# Mutating a minibinder against a Methylocaldum DUF4325 domain-containing protein

Target, the DUF4325 domain-containing protein: MPFSPLCIALVRFAEPLTGTLETEAQAECLIDTLRGCSRRRVELDFTGLTDASCAFCDAFFRLAECELPETWLVPRRYDDLCPCFVHRLVSRLERMREKTWIRGCESFVSAADPGKRSSTA

Starting binder: NDNSEEDKLSSAEMDYVSDNFFAALDALSDEKAKKEPNPEIIATLLEILTTKVAIFKSTSNKEKRKLYDRFKKLMAEAYRLQAEAAAQ

Backbone model:
Amino acid sequence: MPFSPLCIALVRFAEPLTGTLETEAQAECLIDTLRGCSRRRVELDFTGLTDASCAFCDAFFRLAECELPETWLVPRRYDDLCPCFVHRLVSRLERMREKTWIRGCESFVSAADPGKRSSTA
Amino acid sequence: NDNSEEDKLSSAEMDYVSDNFFAALDALSDEKAKKEPNPEIIATLLEILTTKVAIFKSTSNKEKRKLYDRFKKLMAEAYRLQAEAAAQ
Repeated sequence: MPFSPLCIALVRFAEPLTGTLETEAQAECLIDTLRGCSRRRVELDFTGLTDASCAFCDAFFRLAECELPETWLVPRRYDDLCPCFVHRLVSRLERMREKTWIRGCESFVSAADPGKRSSTA
Repeated sequence: NDNSEEDKLSSAEMDYVSDNFFAALDALSDEKAKKEPNPEIIATLLEILTTKVAIFKSTSNKEKRKLYDRFKKLMAEAYRLQAEAAAQ
């Protein structure tokens, strides 16, 4: 059982009538929200989405790499969505999570023992 | 043999460790922000974080398996301590 999980419904940022994540501006809003919550682990709830444009996805991942380098994003509730959309988005999330894992380790080691940097190169 | 295939952590086990490492970072921040932080919870969370780092730095599958078992025990202990604190 996870400790007090934070979950963000992606449909909040989508076009209201279609459930589609379409624009770079929508990606910017999502990034601002994620940055404002200051959490290291955030679940992304896909309920209610129908699709996401290339423009949205490219902007989101570009901004996330710069703005959320230490945030672990966990997709949830995407079973009913178009397989091509899900596969593309989840694969990019997995690649981003690999970088987040590395940065999380480095950040924790520095914060937990700041006076004890590696003495051997 | 320290690197036997039988001891290798699966992708699911590695994902479990990574996922709970980030959850533990958030839990540590939350506990430290309380009016009366519980030092046992903080200590257990720090051990969880340290154990994850040790798993990923290890070059021995057998050592990784032992550290993973310890990670699971620490997670269970953290849940127990949080439930105990919430009941008070």

All structures and binding effects described here were predicted computationally rather than measured.

## Design 1: A27L, D30E, F56Q

In the starting binder, Ala27 touched target Phe3, Asp30 formed a salt bridge with target Arg39, and Phe56 rested on target Trp101. Predicted binding was far weaker after these mutations, so the starting binder remained the current lead. No reliable bound arrangement emerged to show which mutation was responsible.

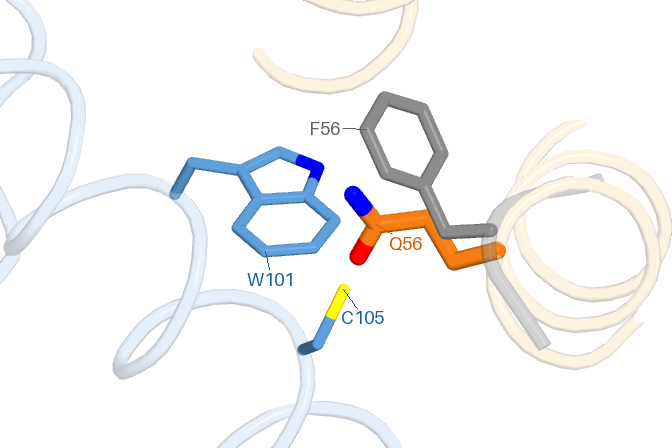
F56Q overlaid on the earlier pose near target Trp101 and Cys105, with the old side chain gray, the new one orange and target residues blue. Dashes in these pictures mark polar contacts in a single prediction; a bond that most other predictions lack is treated as absent in the text.

## Design 2: E77K

Glu77, on the binder's third helix, had no steady target contact. The design came out ahead in the prediction, and E77K was carried forward. Lys77 made no lasting contact either, so the contacts did not explain the gain.

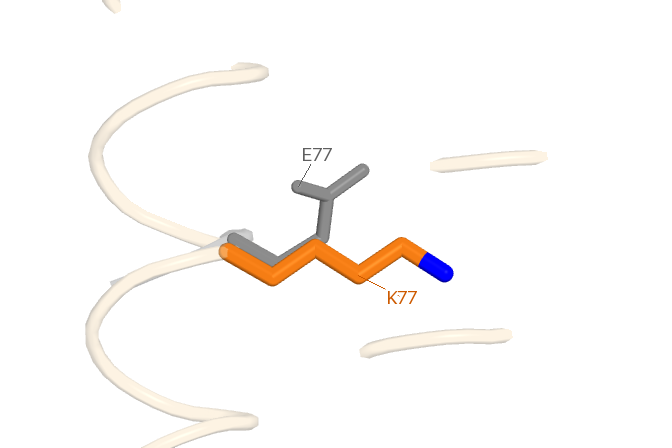
E77K, with no target residue close enough to draw.

## Design 3: D19Y, A23W, Y79W

Binder Asp19 made a salt bridge to target Arg41 and a hydrogen bond to target Trp72. Binder Ala23 and Tyr79 touched target Phe3, with Tyr79 also reaching target Met1. The design fell far behind the current lead in the prediction and had no dependable pose. Losing the salt bridge while adding bulky rings may have spoiled the fit.

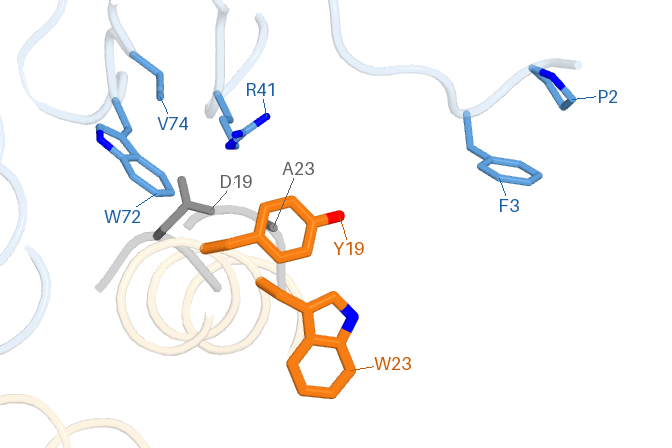
D19Y and A23W near target Phe3, Arg41 and Trp72.

## Design 4: F22K, A23L, Y79M

Binder Phe22 sat among target Arg40, Trp72, Thr100, Trp101 and Gly104, while binder Ala23 and Tyr79 met the target's N-terminal segment. This combination was predicted to bind far more weakly, and its placement was uncertain. A charged lysine in a largely aromatic pocket was a plausible cause, though it was not tested alone.

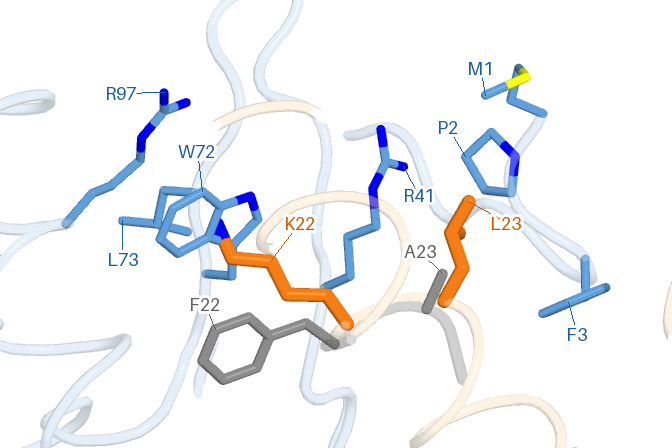
F22K and A23L overlaid on the earlier pose near target Phe3, Arg41 and Trp72.

## Design 5: D15M, S18A

In the current lead, Asp15 only grazed target Arg97, and Ser18 lay against target Trp72. The pair was predicted to stabilize the complex and joined E77K in the current lead. Both new side chains contacted target Trp72, and Ala18 also reached target Trp101. Nonpolar surfaces probably suited these rings better, although either mutation could have supplied the gain.

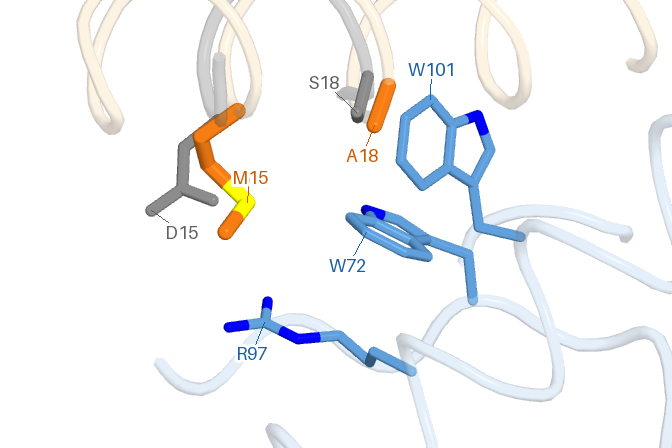
S18A and D15M near target Trp72, Arg97 and Trp101.

## Design 6: F22I

Binder Phe22 occupied the pocket between target Arg40, Trp72 and the helix carrying Trp101. With isoleucine there, predicted binding was far weaker. Ile22 touched target Arg40, Arg41 and Trp72 but lost Thr100, Trp101 and Gly104. Hydrophobicity was apparently insufficient without the ring's reach across the pocket.

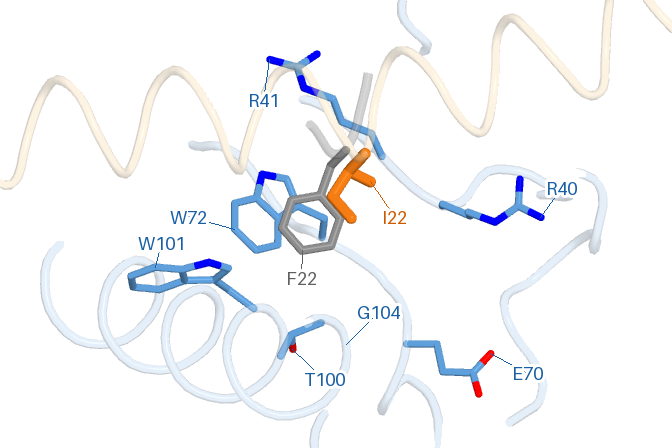
F22I among target Arg40, Trp72, Thr100, Trp101 and Gly104.

## Design 7: A18T, D26T, D30N

Binder Ala18 touched target Trp72 and Trp101. Binder Asp26 and Asp30 both paired with target Arg39, and Asp26 also hydrogen-bonded to the target backbone at Arg40 and Arg41. The mutations were predicted to destabilize the complex severely, leaving no trustworthy pose. Removing two negative charges beside this arginine-rich stretch was a likely contributor.

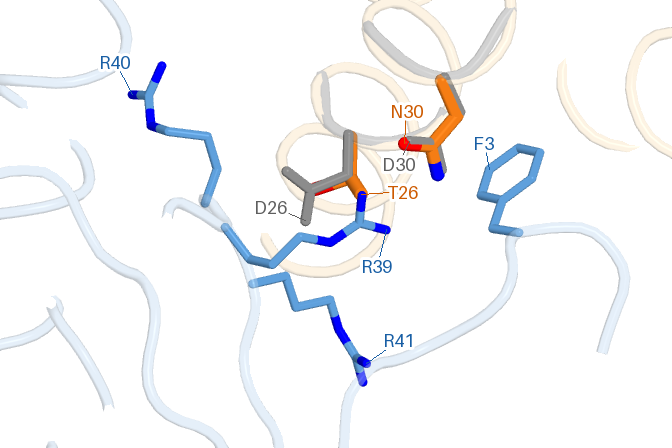
D26T and D30N overlaid on the earlier pose near target Arg39, Arg40 and Arg41.

## Design 8: F21L, A24G, L25Y

Binder Phe21 leaned on target Phe108, Ala24 brushed target Phe3, and Leu25 met target Arg40. In the prediction, this design finished far behind the current lead. Leu21 contacted target Trp101 instead, and Tyr25 added hydrogen bonds to the target backbone at Gly104 and Phe108, but binder Ala78 and Tyr79 lost target Phe3. Disturbed packing, or glycine loosening the helix, may have outweighed the new bonds.

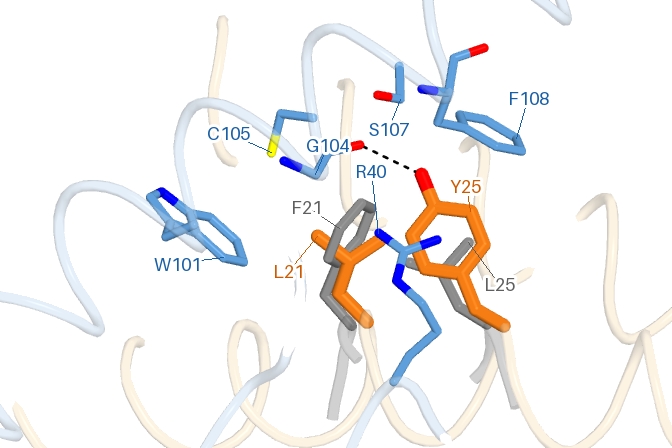
L25Y and F21L near target Arg40, Trp101, Gly104 and Phe108.

## Design 9: A23S, K52A, F56Q

Binder Ala23 touched target Phe3. On the binder's second helix, Lys52 and Phe56 contacted target Trp101, with Lys52 also meeting target Cys105. The design was predicted to bind more tightly, and all three mutations entered the current lead.

Ser23 kept its contact, Ala52 only skimmed target Trp101, and Gln56 spanned target Trp101 and Cys105. Binder Phe21 and Val53 gained target Cys105, and binder Leu46 gained target Phe108, suggesting that reduced bulk let the helices settle together. F56Q had also been in design 1, a reminder that a combined result says little about each member.

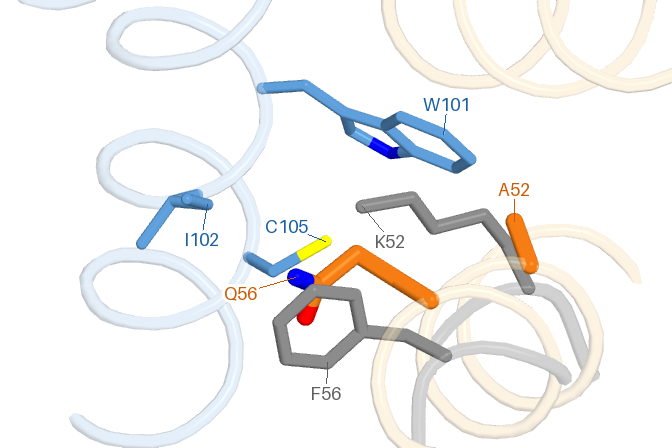
F56Q and K52A near target Trp101, Ile102 and Cys105.

## Design 10: D26L

Binder Asp26 engaged both the side chain of target Arg39 and the neighbouring backbone. Predicted binding was weaker with leucine. Leu26 hardly reached Arg39, and binder Phe22 and Leu25 lost target Arg40. The carboxylate probably anchored this loop through bonds that leucine cannot make.

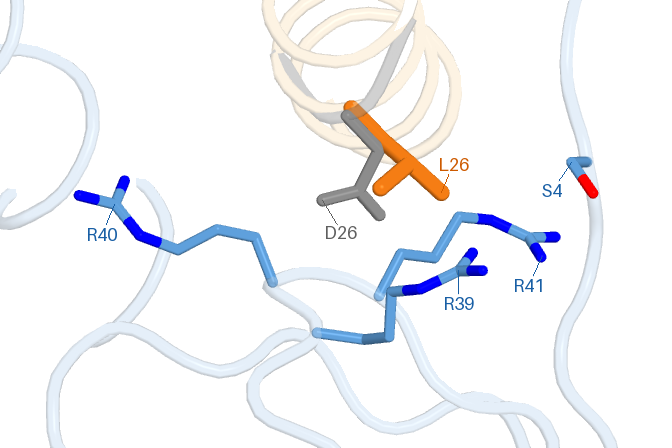
D26L near target Arg39, Arg40 and Arg41.

## Design 11: F21K, L25V, D26R

Binder Phe21 covered target Gly104, Cys105 and Phe108, while binder Leu25 and Asp26 held the target's arginine loop. The trio was predicted to bind far more weakly than the current lead and gave no credible pose. Arg26 may have repelled the loop, with the loss of the Phe21 ring adding to the cost.

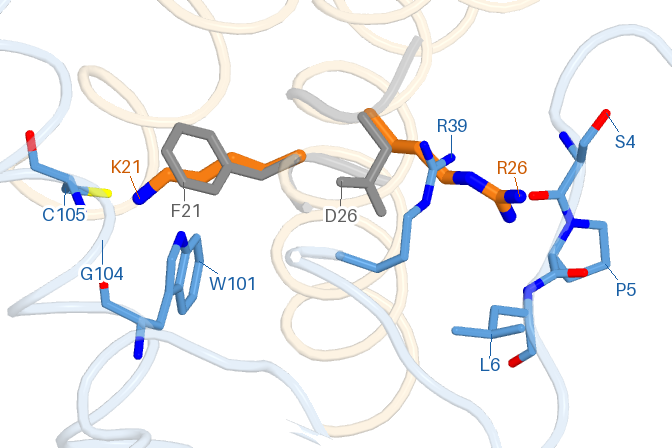
D26R and F21K overlaid on the earlier pose near target Arg39, Trp101 and Cys105.

## Design 12: F22S, D26E

Binder Phe22 filled its pocket, and binder Asp26 gripped target Arg39 through Arg41. Changing both left the design far behind in the prediction. Ser22 retained only target Trp72. Glu26 kept the salt bridge but lost the backbone bond to target Arg41, and binder Asp30 lost its own salt bridge. An emptied pocket and an overlong acid could both have contributed.

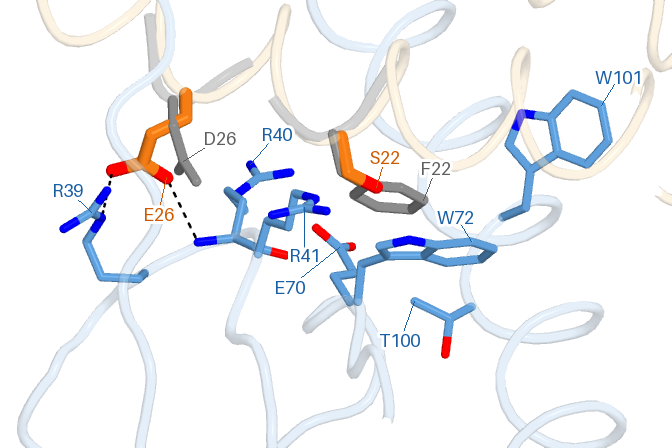
F22S and D26E near target Arg39, Arg40, Arg41 and Trp72.

## Design 13: Q82V

Binder Gln82 touched target Pro2 and hydrogen-bonded to its backbone. Predicted binding was about the same, and the current lead stayed. Val82 kept the contact without the hydrogen bond, suggesting that this bond was worth little.

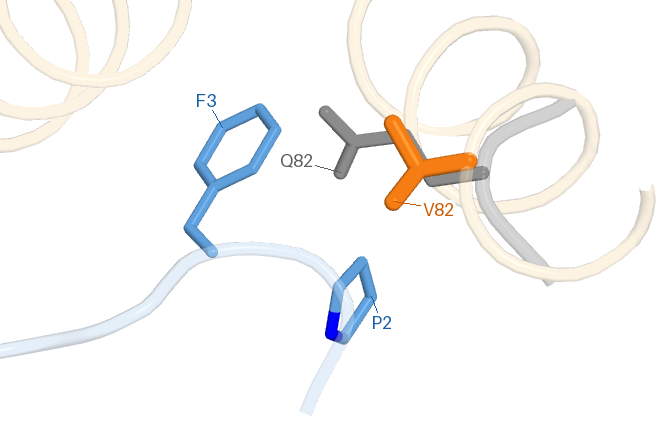
Q82V near target Pro2 and Phe3.

## Design 14: D19R, F21Y, Q56E

Binder Asp19 paired with target Arg41, while binder Phe21 and Gln56 lay along the target helix around Cys105. The prediction showed a strongly destabilized complex, with no reliable geometry to inspect. Charge reversal opposite Arg41 was one plausible cause, but the other mutations could not be excluded.

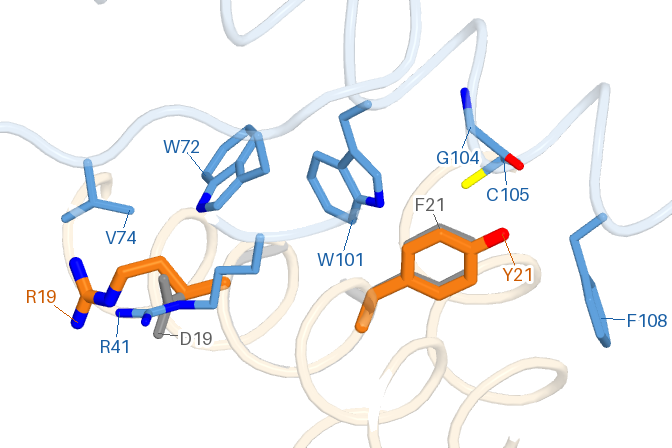
D19R and F21Y overlaid on the earlier pose near target Arg41, Trp72, Cys105 and Phe108.

## Design 15: D19L, F22M, L46K

Binder Asp19 bonded to target Arg41 and Trp72, Phe22 filled the adjacent pocket, and Leu46 touched target Phe108. The design came out behind in the prediction. Leu19 still contacted both partners but lacked the salt bridge, Met22 missed target Trp101 and Gly104, and Lys46 scarcely met Phe108. Any of these losses might have mattered.

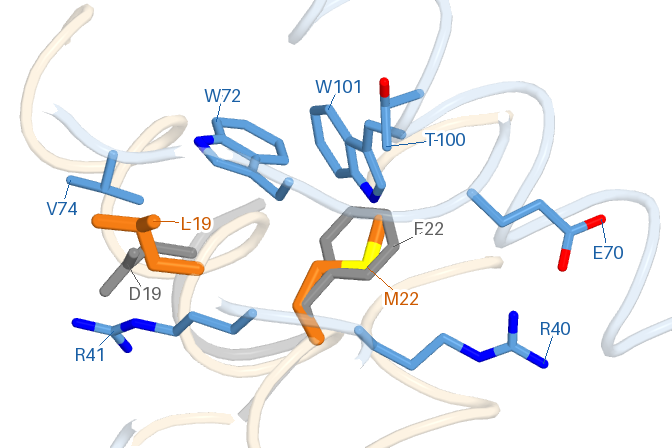
F22M and D19L near target Arg40, Arg41, Trp72 and Thr100.

## Design 16: S23R, R80E

Binder Ser23 touched target Phe3, whereas binder Arg80 had no steady target partner. The design came out level in the prediction and was not kept. Arg23 retained Phe3 and added target Arg41, but proximity to the positive charges of target Arg41 and Arg76 may have cancelled any benefit.

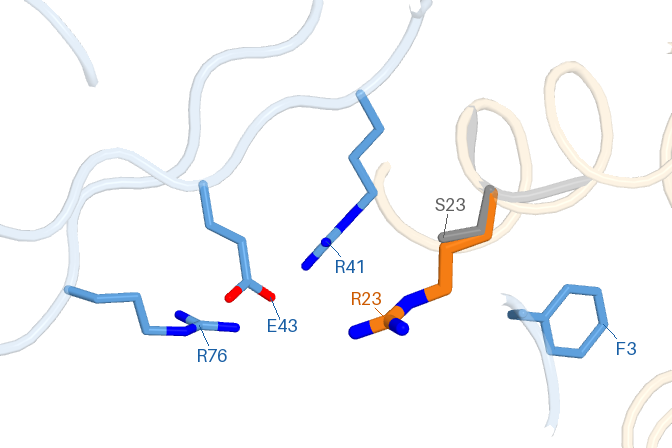
S23R near target Phe3, Arg41, Glu43 and Arg76.

## Design 17: L25E, Y79F

Binder Leu25 rested on target Arg40, and binder Tyr79 on target Pro2. Predicted binding hardly changed, so the current lead stood. Glu25 formed a salt bridge with Arg40 and Phe79 added target Phe3, but binder Phe21 and Leu46 lost target Cys105 and Phe108, respectively. The gains and losses may have balanced.

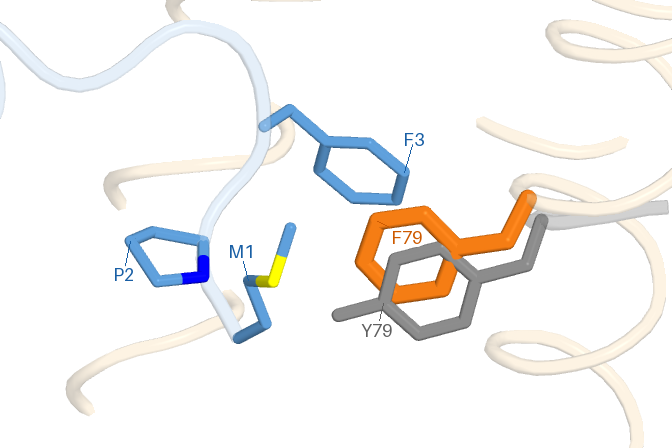
Y79F near target Met1, Pro2 and Phe3.

## Design 18: A18R

Binder Ala18 sat against target Trp72 and Trp101. The mutant was predicted to bind about as tightly and was not adopted. Arg18 contacted both rings, as its long stem and flat guanidinium group allow, so this position apparently did not require a small residue.

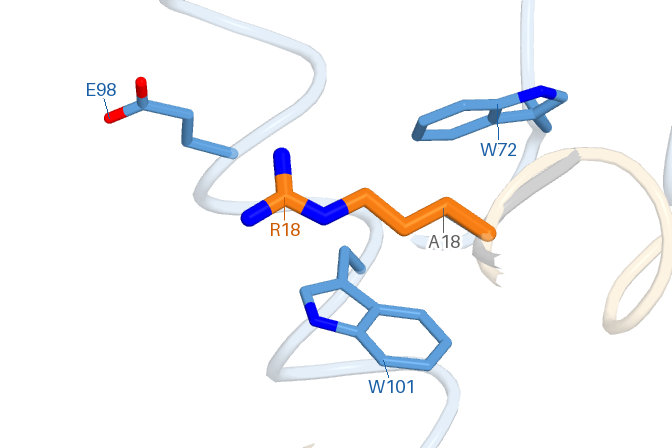
A18R near target Trp72, Glu98 and Trp101.

## The final sequence and what the predictions favored

Design 9 was the best overall, carrying D15M, S18A, A23S, K52A, F56Q and E77K. Its predicted binding was far stronger than the starting binder's, with a confidently modelled interface.

Final binder: NDNSEEDKLSSAEMMYVADNFFSALDALSDEKAKKEPNPEIIATLLEILTTAVAIQKSTSNKEKRKLYDRFKKLMAKAYRLQAEAAAQ

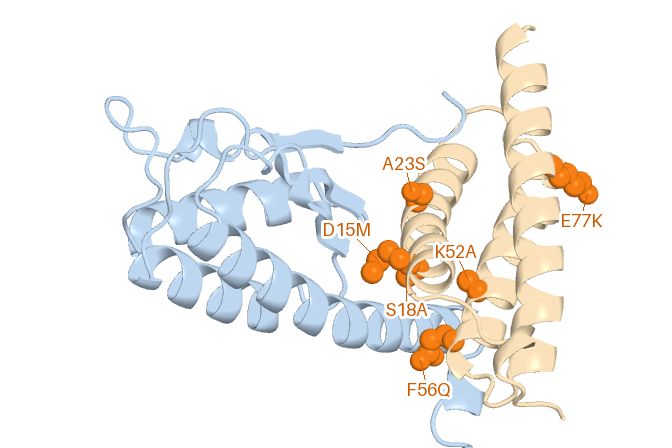
The final complex, with the target pale blue, the binder pale orange and side chains that differ from the start as orange spheres.

The predictions favored an interface built around the binder's first helix. Single mutations gave the clearest support to Phe22, a ring spanning the pocket between target Trp72 and Trp101, and Asp26, a short acid holding the target's arginine loop. Combined mutations suggested also keeping binder Asp19 and Asp30 opposite target Arg41 and Arg39, and binder Phe21 against target Phe108.

Around that core, they favored nonpolar contact from binder positions 15 and 18, and less bulk at 52 and 56 together with Ser23. Binder positions 18, 23, 25, 79 and 82 tolerated some substitutions without predicted gain. The main changes to avoid were removing the ring at 22, losing or reversing the acids facing the target's arginines, and adding polar bonds at the expense of existing packing.